User: This 91-residue minibinder is designed against phosphopantetheine adenylyltransferase from Actinomycetes. How does it sit?

Target: MRKAVCPGSFDPVTMGHLDIIGRAAQQYDEVTVLVTANPNKPSGMFTVDERLALIKESTAHFVNVKVDNWAGLLVDYTTANGIDAIVKGLRTALDYEYELPMAQMNRKLAGVDTLFLMTDPQYGYISSTLCKEVTKYGGDVSDMLPPAVAAAIVEKVKS

Starting binder: MKNAFYSEMDAEDVEEMIDKLLEFMEENGFEILDVRSRPNFDGDMIYKIDLKSEDGEEFEAVVEANEDGVMEIYMENEDYKEALAEFIEEN

The two are predicted to dock like this:
């Protein structure tokens, strides 16, 4: 059984994230989408519980994807859960240069490899931060977000 | 990469904590050669800090910080492991 983890804040999850998660789900028997946040220290636009629920709904069409939360060293999670690979998206060669030291260290510390997937160019400009900023100014980001997330982000900026 | 080590901490304000880490490194005899940062695909900020020890040895510290303030800190030189642990306990 080959297991992967897709770590991130996912505040909120975007179509760019979903593309990488789905491609990992084609390569692995199980994929965990891992929200790396401390649920006892509220921050970001969405609470950890809200992020978990939005990811779960947005990934329900993948039979082998689950969602979890972790507040600690990533390699402690991967070791405890028998994770074979960390899967991350890259937009550019510069992203790779910034990710490489962490990937080498995680392999050294815990024997877990990091596999990089190049982002689909159509999602390369999407980020959670951009979606939040554009929505705050009244812009429409519904094409950049899973449907449940698109609805939730509009409600969050009204609050 | 020399003997590296790994630590984790939580910060309420990541930018402020990075500034404190840089000050701590200077107080402990490091020269800060360069500080670079960029967001990765997942929205986490990655800081690369180039350092020079009093002995002239150059090495890199890397910090990955998410917007929730979880920071993972890697240093290439474990000689400073105890000093970093003290910084983390104090902050």
């Amino acid at each position: 059984m080959r297991k992967a983890v897709c770590p991130g804040s996912f505040d909120p999850v975007t179509m760019g994230h979903l593309d990488i998660i789905g491609r990992a789900a084609q390569q692995y028997d199980e994929v965990t989408v891992l929200v790396t946040a401390n649920p006892n220290k509220p921050s970001g636009m969405f609470t950890v519980d809200e992020r978990l629920a939005l990811i779960k709904e947005s990934t329900a069409h993948f039979v082998n994807v689950k969602v979890d939360n972790w507040a600690g060293l990533l390699v402690d999670y991967t070791t405890a859960n028998g994770i074979d690979a960390i899967v991350k998206g890259l937009r550019t060669a510069l992203d790779y240069e910034y990710e490489l030291p962490m990937a080498q260290m995680n392999r050294k510390l815990a024997g877990v490899d990091t596999l990089f997937l190049m982002t689909d160019p159509q999602y390369g400009y999407i980020s959670s931060t951009l979606c939040k900023e554009v929505t705050k100014y009244g812009g429409d980001v519904s094409d950049m977000l899973p449907p449940a997330v698109a609805a939730a982000i509009v409600e969050k900026v009204k609050s | 990469m020399k003997n590296a080590f790994y630590s984790e901490m939580d910060a309420e304000d990541v930018e402020e904590m990075i500034d404190k880490l840089l000050e701590f490194m200077e107080e402990n005899g490091f020269e800060i050669l360069d500080v670079r940062s960029r967001p990765n695909f997942d929205g986490d900020m990655i800081y690369k800090i180039d350092l020079k020890s009093e002995d002239g040895e150059e090495f890199e510290a890397v910090v990955e910080a998410n917007e929730d303030g979880v920071m993972e800190i890697y240093m290439e030189n474990e000689d400073y492991k105890e000093a970093l642990a003290e910084f983390i306990e104090e902050n």

Expert: Its strands lie against target Leu73 and the helix carrying Tyr98, Met102 and Met105, while binder Phe41 reaches from a loop toward target Gly16, His17 and Ile20. All structures and outcomes here are computed predictions, not laboratory measurements.

User: Can p.Phe41Val with p.Asp68Glu be regarded as beneficial for engaging the target?

Expert: No, the pair is predicted to be detrimental. Val41 touches target Leu90 but loses Gly16, His17 and Ile20, while Glu68 keeps the bonds to target Ser43 and Arg51. Valine probably underfills the pocket, though neither substitution is isolated. The parent sequence, meaning the best so far, stays.

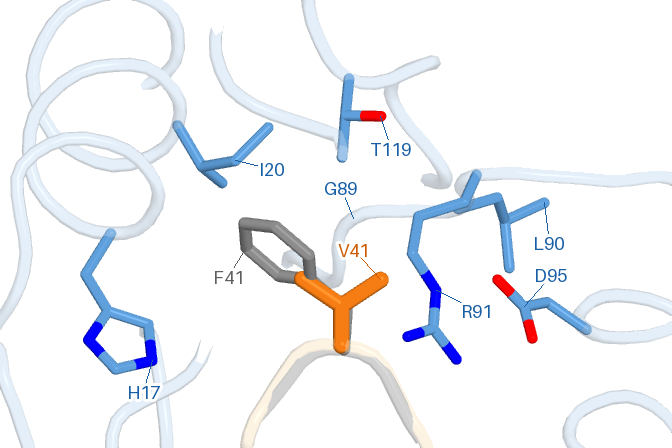
Binder p.Phe41Val, old side chain gray and new orange, with target His17, Ile20 and Arg91 in blue. In every panel, a dashed line is a polar contact in that particular model; the text follows the consensus of the predictions, so the two can differ.

User: Does p.Ser37Gly with p.Ile46Glu help or hurt?

Expert: It hurts badly in the prediction and is dropped. Ile46 lay against target Tyr98 and Glu99, and Ser37 grazed Tyr98, but this candidate cannot be placed reliably. Charge repulsion or a strand loosened by glycine could be responsible.

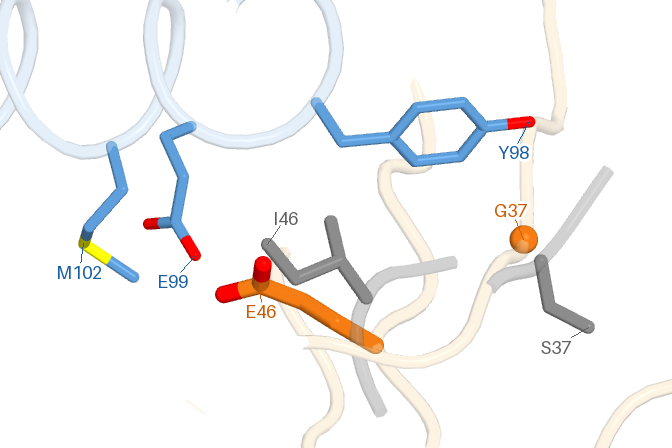
Binder p.Ile46Glu and p.Ser37Gly with target Tyr98, Glu99 and Met102.

User: Does p.Tyr6Gln enhance binding?

Expert: Yes, it enhances predicted binding and enters the parent sequence. Tyrosine rested on target Leu73, Val75 and Leu109. Glutamine keeps Leu73 and hydrogen-bonds to the target's Ala71 backbone, suggesting that a slimmer polar group suits this edge.

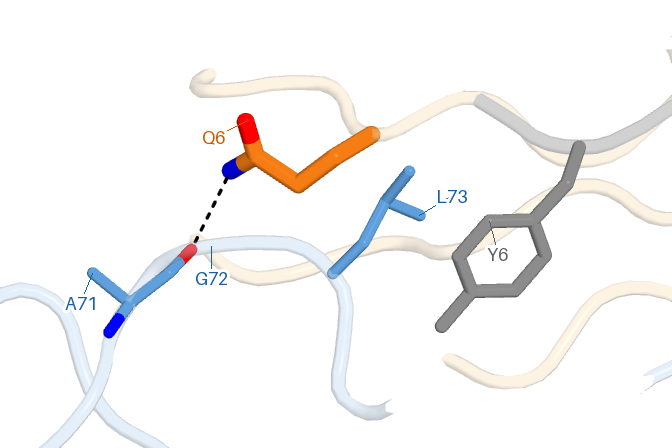
Binder p.Tyr6Gln with target Ala71 and Leu73, the old binder overlaid on the new pose.

User: Can p.Ala4Val be considered beneficial?

Expert: Yes, it is modelled as beneficial and is kept. Alanine only brushed target Leu73 and Leu109 in the parent sequence, whereas valine nestles against Met105, Lys108 and Leu109. Its extra methyl groups probably fill out this largely hydrophobic patch.

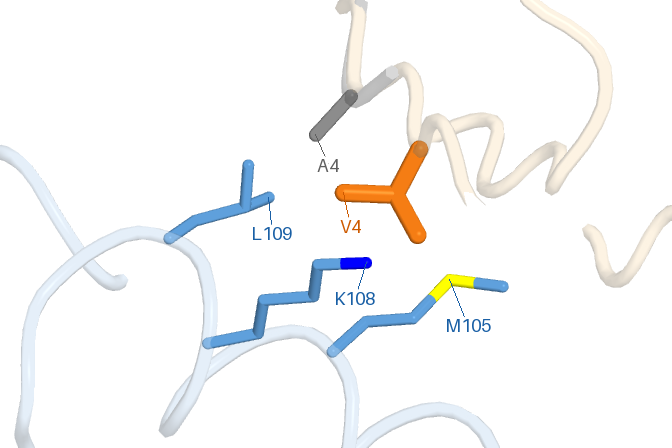
Binder p.Ala4Val with target Met105, Lys108 and Leu109, the old binder overlaid on the new pose.

User: Does p.Ile46Val with p.Glu64Phe help or hurt?

Expert: It hurts predicted binding and is set aside. Val46 retains target Tyr98 but loses Glu99 and Met102. Phe64 touches those two but gives up a salt bridge to target Lys88, and binder Val62 loses target Met102. Thinner packing or the bulky ring may be the cause.

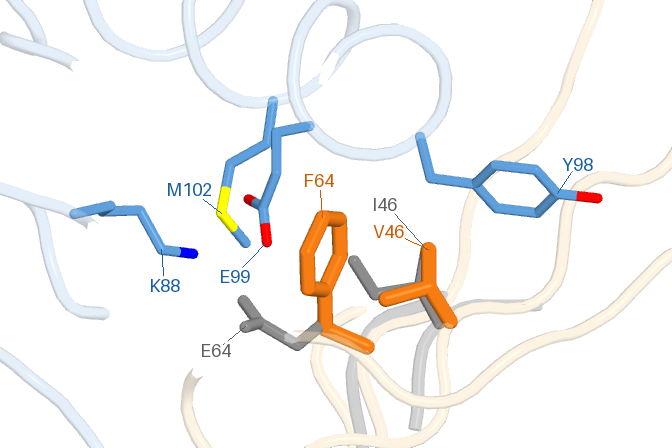
Binder p.Glu64Phe and p.Ile46Val with target Lys88, Tyr98, Glu99 and Met102.

User: Does the candidate with p.Glu8Gln and p.Glu64Ser enhance binding?

Expert: Yes, computed binding improves, and both carry forward. Gln8 hydrogen-bonds to the target backbone at Gly72 instead of Leu73. Ser64 forgoes the bridge to target Lys88 but removes a negative charge beside Glu99. Less repulsion may help, though neither substitution can be credited alone.

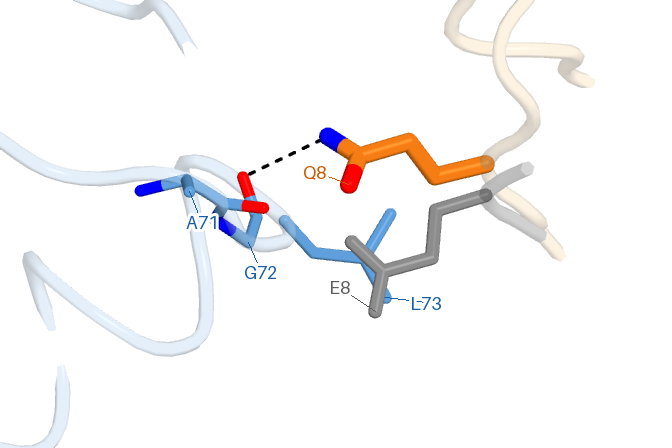
Binder p.Glu8Gln with target Gly72 and Leu73.

User: Can p.Met1Trp be regarded as beneficial?

Expert: No, it is predicted to be detrimental, so methionine stays. Met1 leaned on target Gln104 and Met105, while tryptophan finds no stable partner, and contacts shift at binder positions 4, 6 and 8. The ring may be too large to settle here.

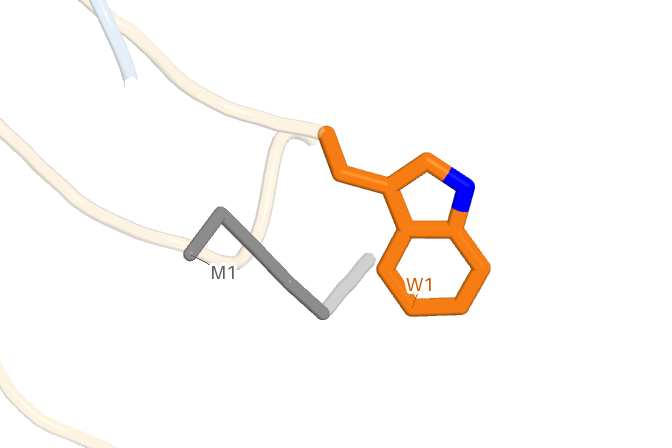
Binder p.Met1Trp, the old binder overlaid on the new pose, with no target residue near enough to draw.

User: Does p.Ser37Phe with p.Pro39Asn help or hurt?

Expert: Neither, by prediction, so the parent sequence stands. Position 37 still only skims target Tyr98. Position 39 keeps its hydrogen bond to target Arg91, plausibly because that bond uses the binder's backbone.

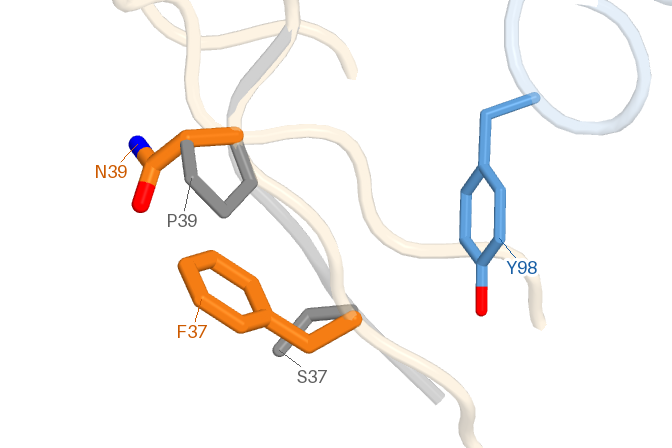
Binder p.Pro39Asn and p.Ser37Phe with target Tyr98.

User: Does p.Gly43Asp enhance binding?

Expert: No, predicted binding is essentially unaltered, and glycine stays. Gly43 had no lasting contact, whereas aspartate hydrogen-bonds to the backbone of target Ser128 and Thr129. Packing lost elsewhere, on target Met105 and Leu109, may offset that gain.

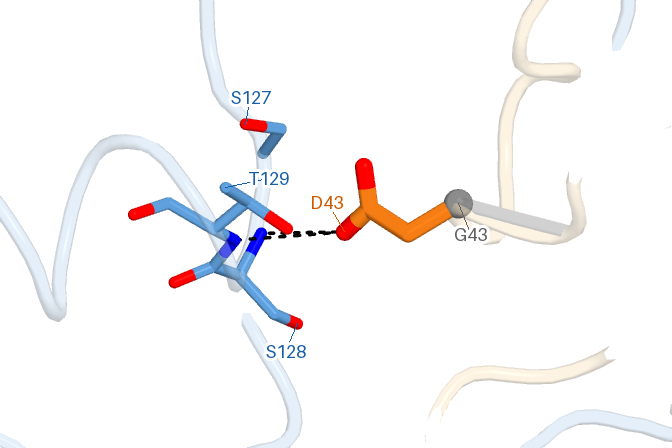
Binder p.Gly43Asp with target Ser128 and Thr129.

User: Can p.Arg38Phe be counted as beneficial?

Expert: No, it is modelled as inconsequential and is not kept. Both side chains lie on target Leu94 and Tyr98. Phenylalanine loses the salt bridge to target Asp95 but also removes a positive charge near Arg91, so the effects may cancel.

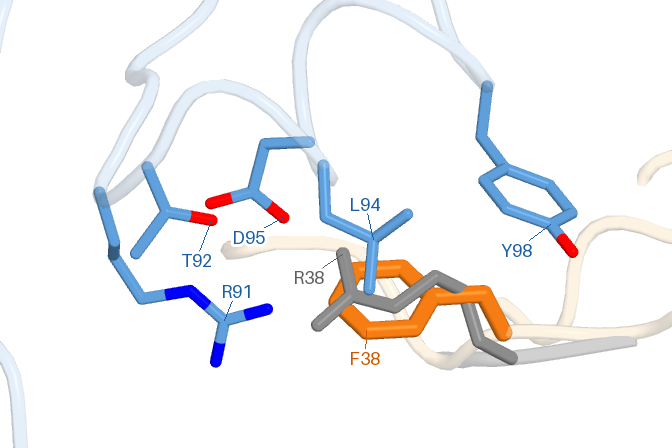
Binder p.Arg38Phe with target Arg91, Leu94, Asp95 and Tyr98.

User: Does p.Arg38His with p.Glu60Leu help or hurt?

Expert: It helps predicted binding, and this candidate becomes the parent sequence. His38 replaces the salt bridge to target Asp95 with a hydrogen bond. Leu60 settles onto target Pro101 and Met105, nonpolar residues that glutamate hardly reached. This comparison alone cannot divide the credit.

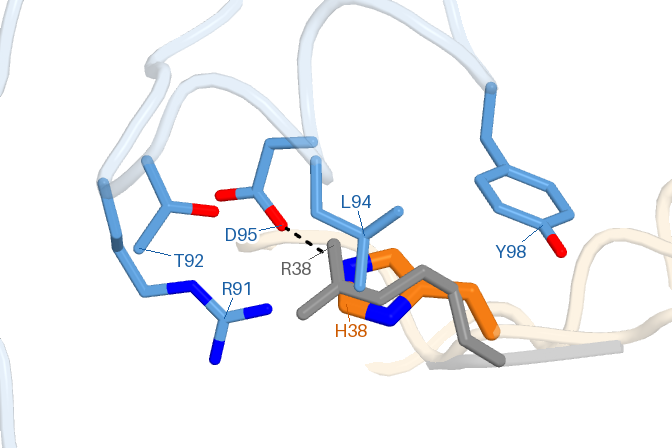
Binder p.Arg38His with target Arg91, Leu94, Asp95 and Tyr98.

User: Does p.Ser37Lys enhance binding?

Expert: No, expected binding is about the same, so serine remains. Lysine, like serine, only grazes target Tyr98, apparently leaving its charge without a partner.

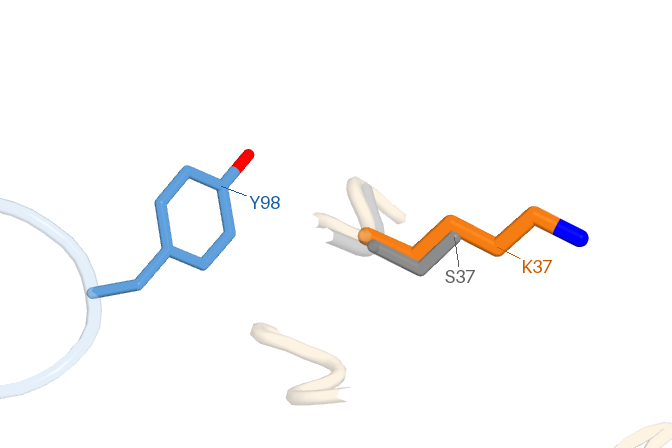
Binder p.Ser37Lys with target Tyr98.

User: Can p.Gln6Arg with p.His38Tyr be regarded as beneficial?

Expert: No, the pair is predicted to be strongly detrimental and is discarded. Arg6 keeps target Leu73 and Leu109, adding Val75 and a salt bridge to Asp76. Tyr38 preserves histidine's contacts with target Leu94, Asp95 and Tyr98. These contacts do not explain the drop.

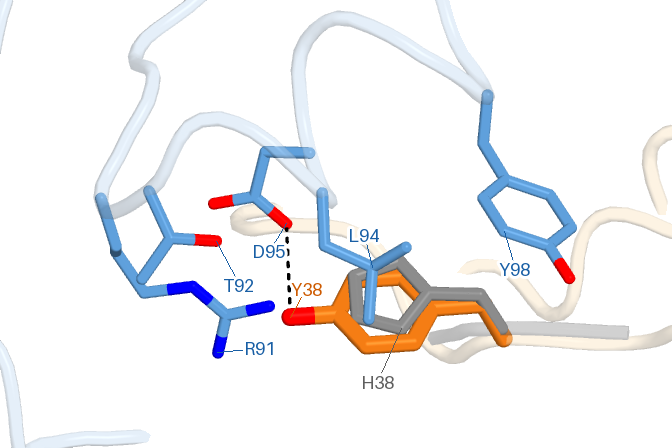
Binder p.His38Tyr with target Leu94, Asp95 and Tyr98.

User: Does p.Gln8Arg help or hurt?

Expert: Neither, as modelled, and glutamine is retained. The hydrogen bond moves along the target backbone from Gly72 to Ala71 while contact with Leu73 persists, which looks like an even trade.

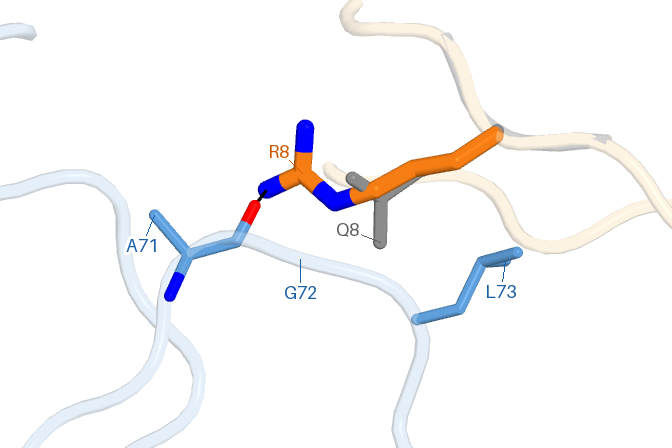
Binder p.Gln8Arg with target Ala71, Gly72 and Leu73.

User: Does p.Arg36Leu enhance binding?

Expert: No, computed binding is effectively unchanged, so arginine stays. Both residues rest against target Tyr98, suggesting that this contact needs a hydrocarbon surface more than a charge.

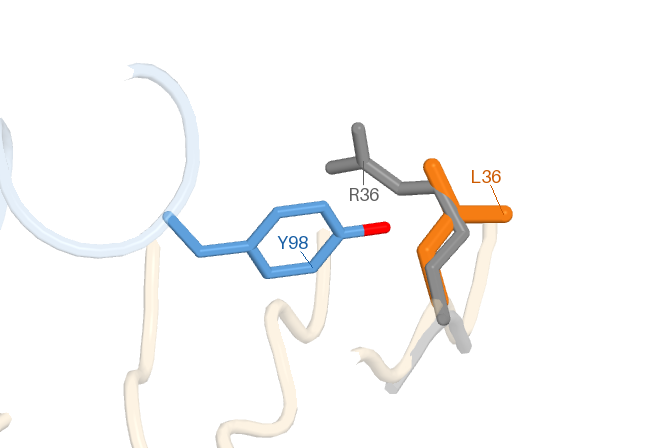
Binder p.Arg36Leu with target Tyr98.

User: Can the reversion p.His38Arg be considered beneficial?

Expert: No, it is predicted to be inconsequential, and histidine remains. Arginine restores the salt bridge to target Asp95 and hydrogen-bonds to Thr92, but again approaches the positive Arg91. The tie implies that p.Glu60Leu supplied the earlier paired gain.

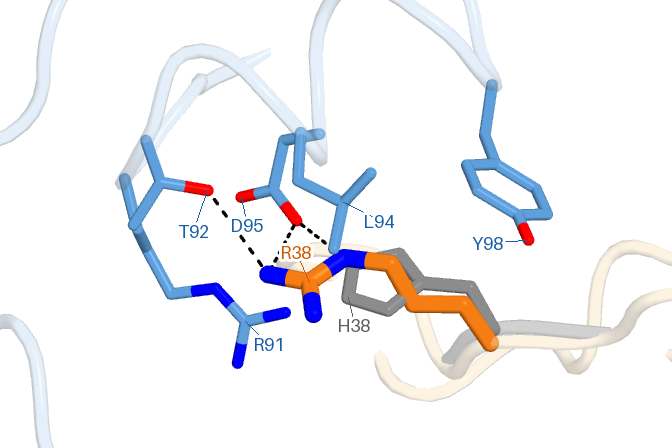
Binder p.His38Arg with target Arg91, Thr92 and Asp95.

User: Which candidate is best overall?

Expert: The one carrying p.Ala4Val, p.Tyr6Gln, p.Glu8Gln, p.Arg38His, p.Glu60Leu and p.Glu64Ser. It is predicted to be far better than the start, with a confidently modelled interface.

Its sequence: MKNVFQSQMDAEDVEEMIDKLLEFMEENGFEILDVRSHPNFDGDMIYKIDLKSEDGEEFLAVVSANEDGVMEIYMENEDYKEALAEFIEEN

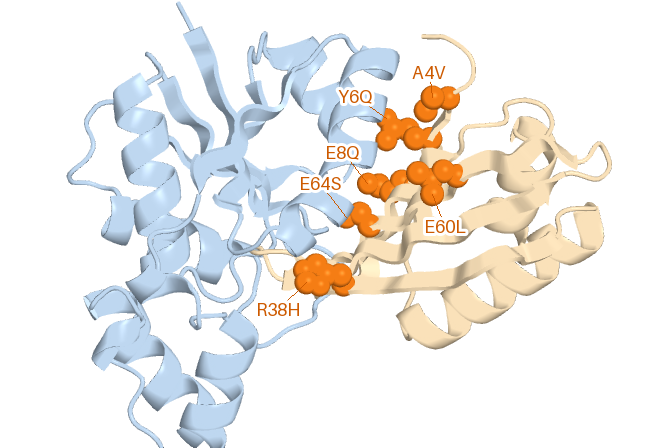
The whole final complex, target pale blue and binder pale orange, with side chains that differ from the start as orange spheres.

User: What does this target want from a binder?

Expert: The predictions favor hydrophobic coverage of the target helix from Tyr98 to Leu109, supplied by binder Val4, Ile46, Leu60, Val62 and Tyr74, along with a large ring at position 41. Around that core they favor glutamine at binder position 6 and a hydrogen-bond donor at 8, introduced together with a small, neutral residue at 64. Binder Asp10, Glu67 and Asp68 form salt bridges to target Lys41, Lys132 and Arg51, respectively.

Binder positions 36, 37, 39 and 43 tolerate some variation, and 38 accepts histidine, arginine or phenylalanine. The predictions argue against tryptophan at position 1 and against the pairs Val41 with Glu68, Gly37 with Glu46, Val46 with Phe64, and Arg6 with Tyr38. An added hydrogen bond or salt bridge does not by itself ensure better predicted binding.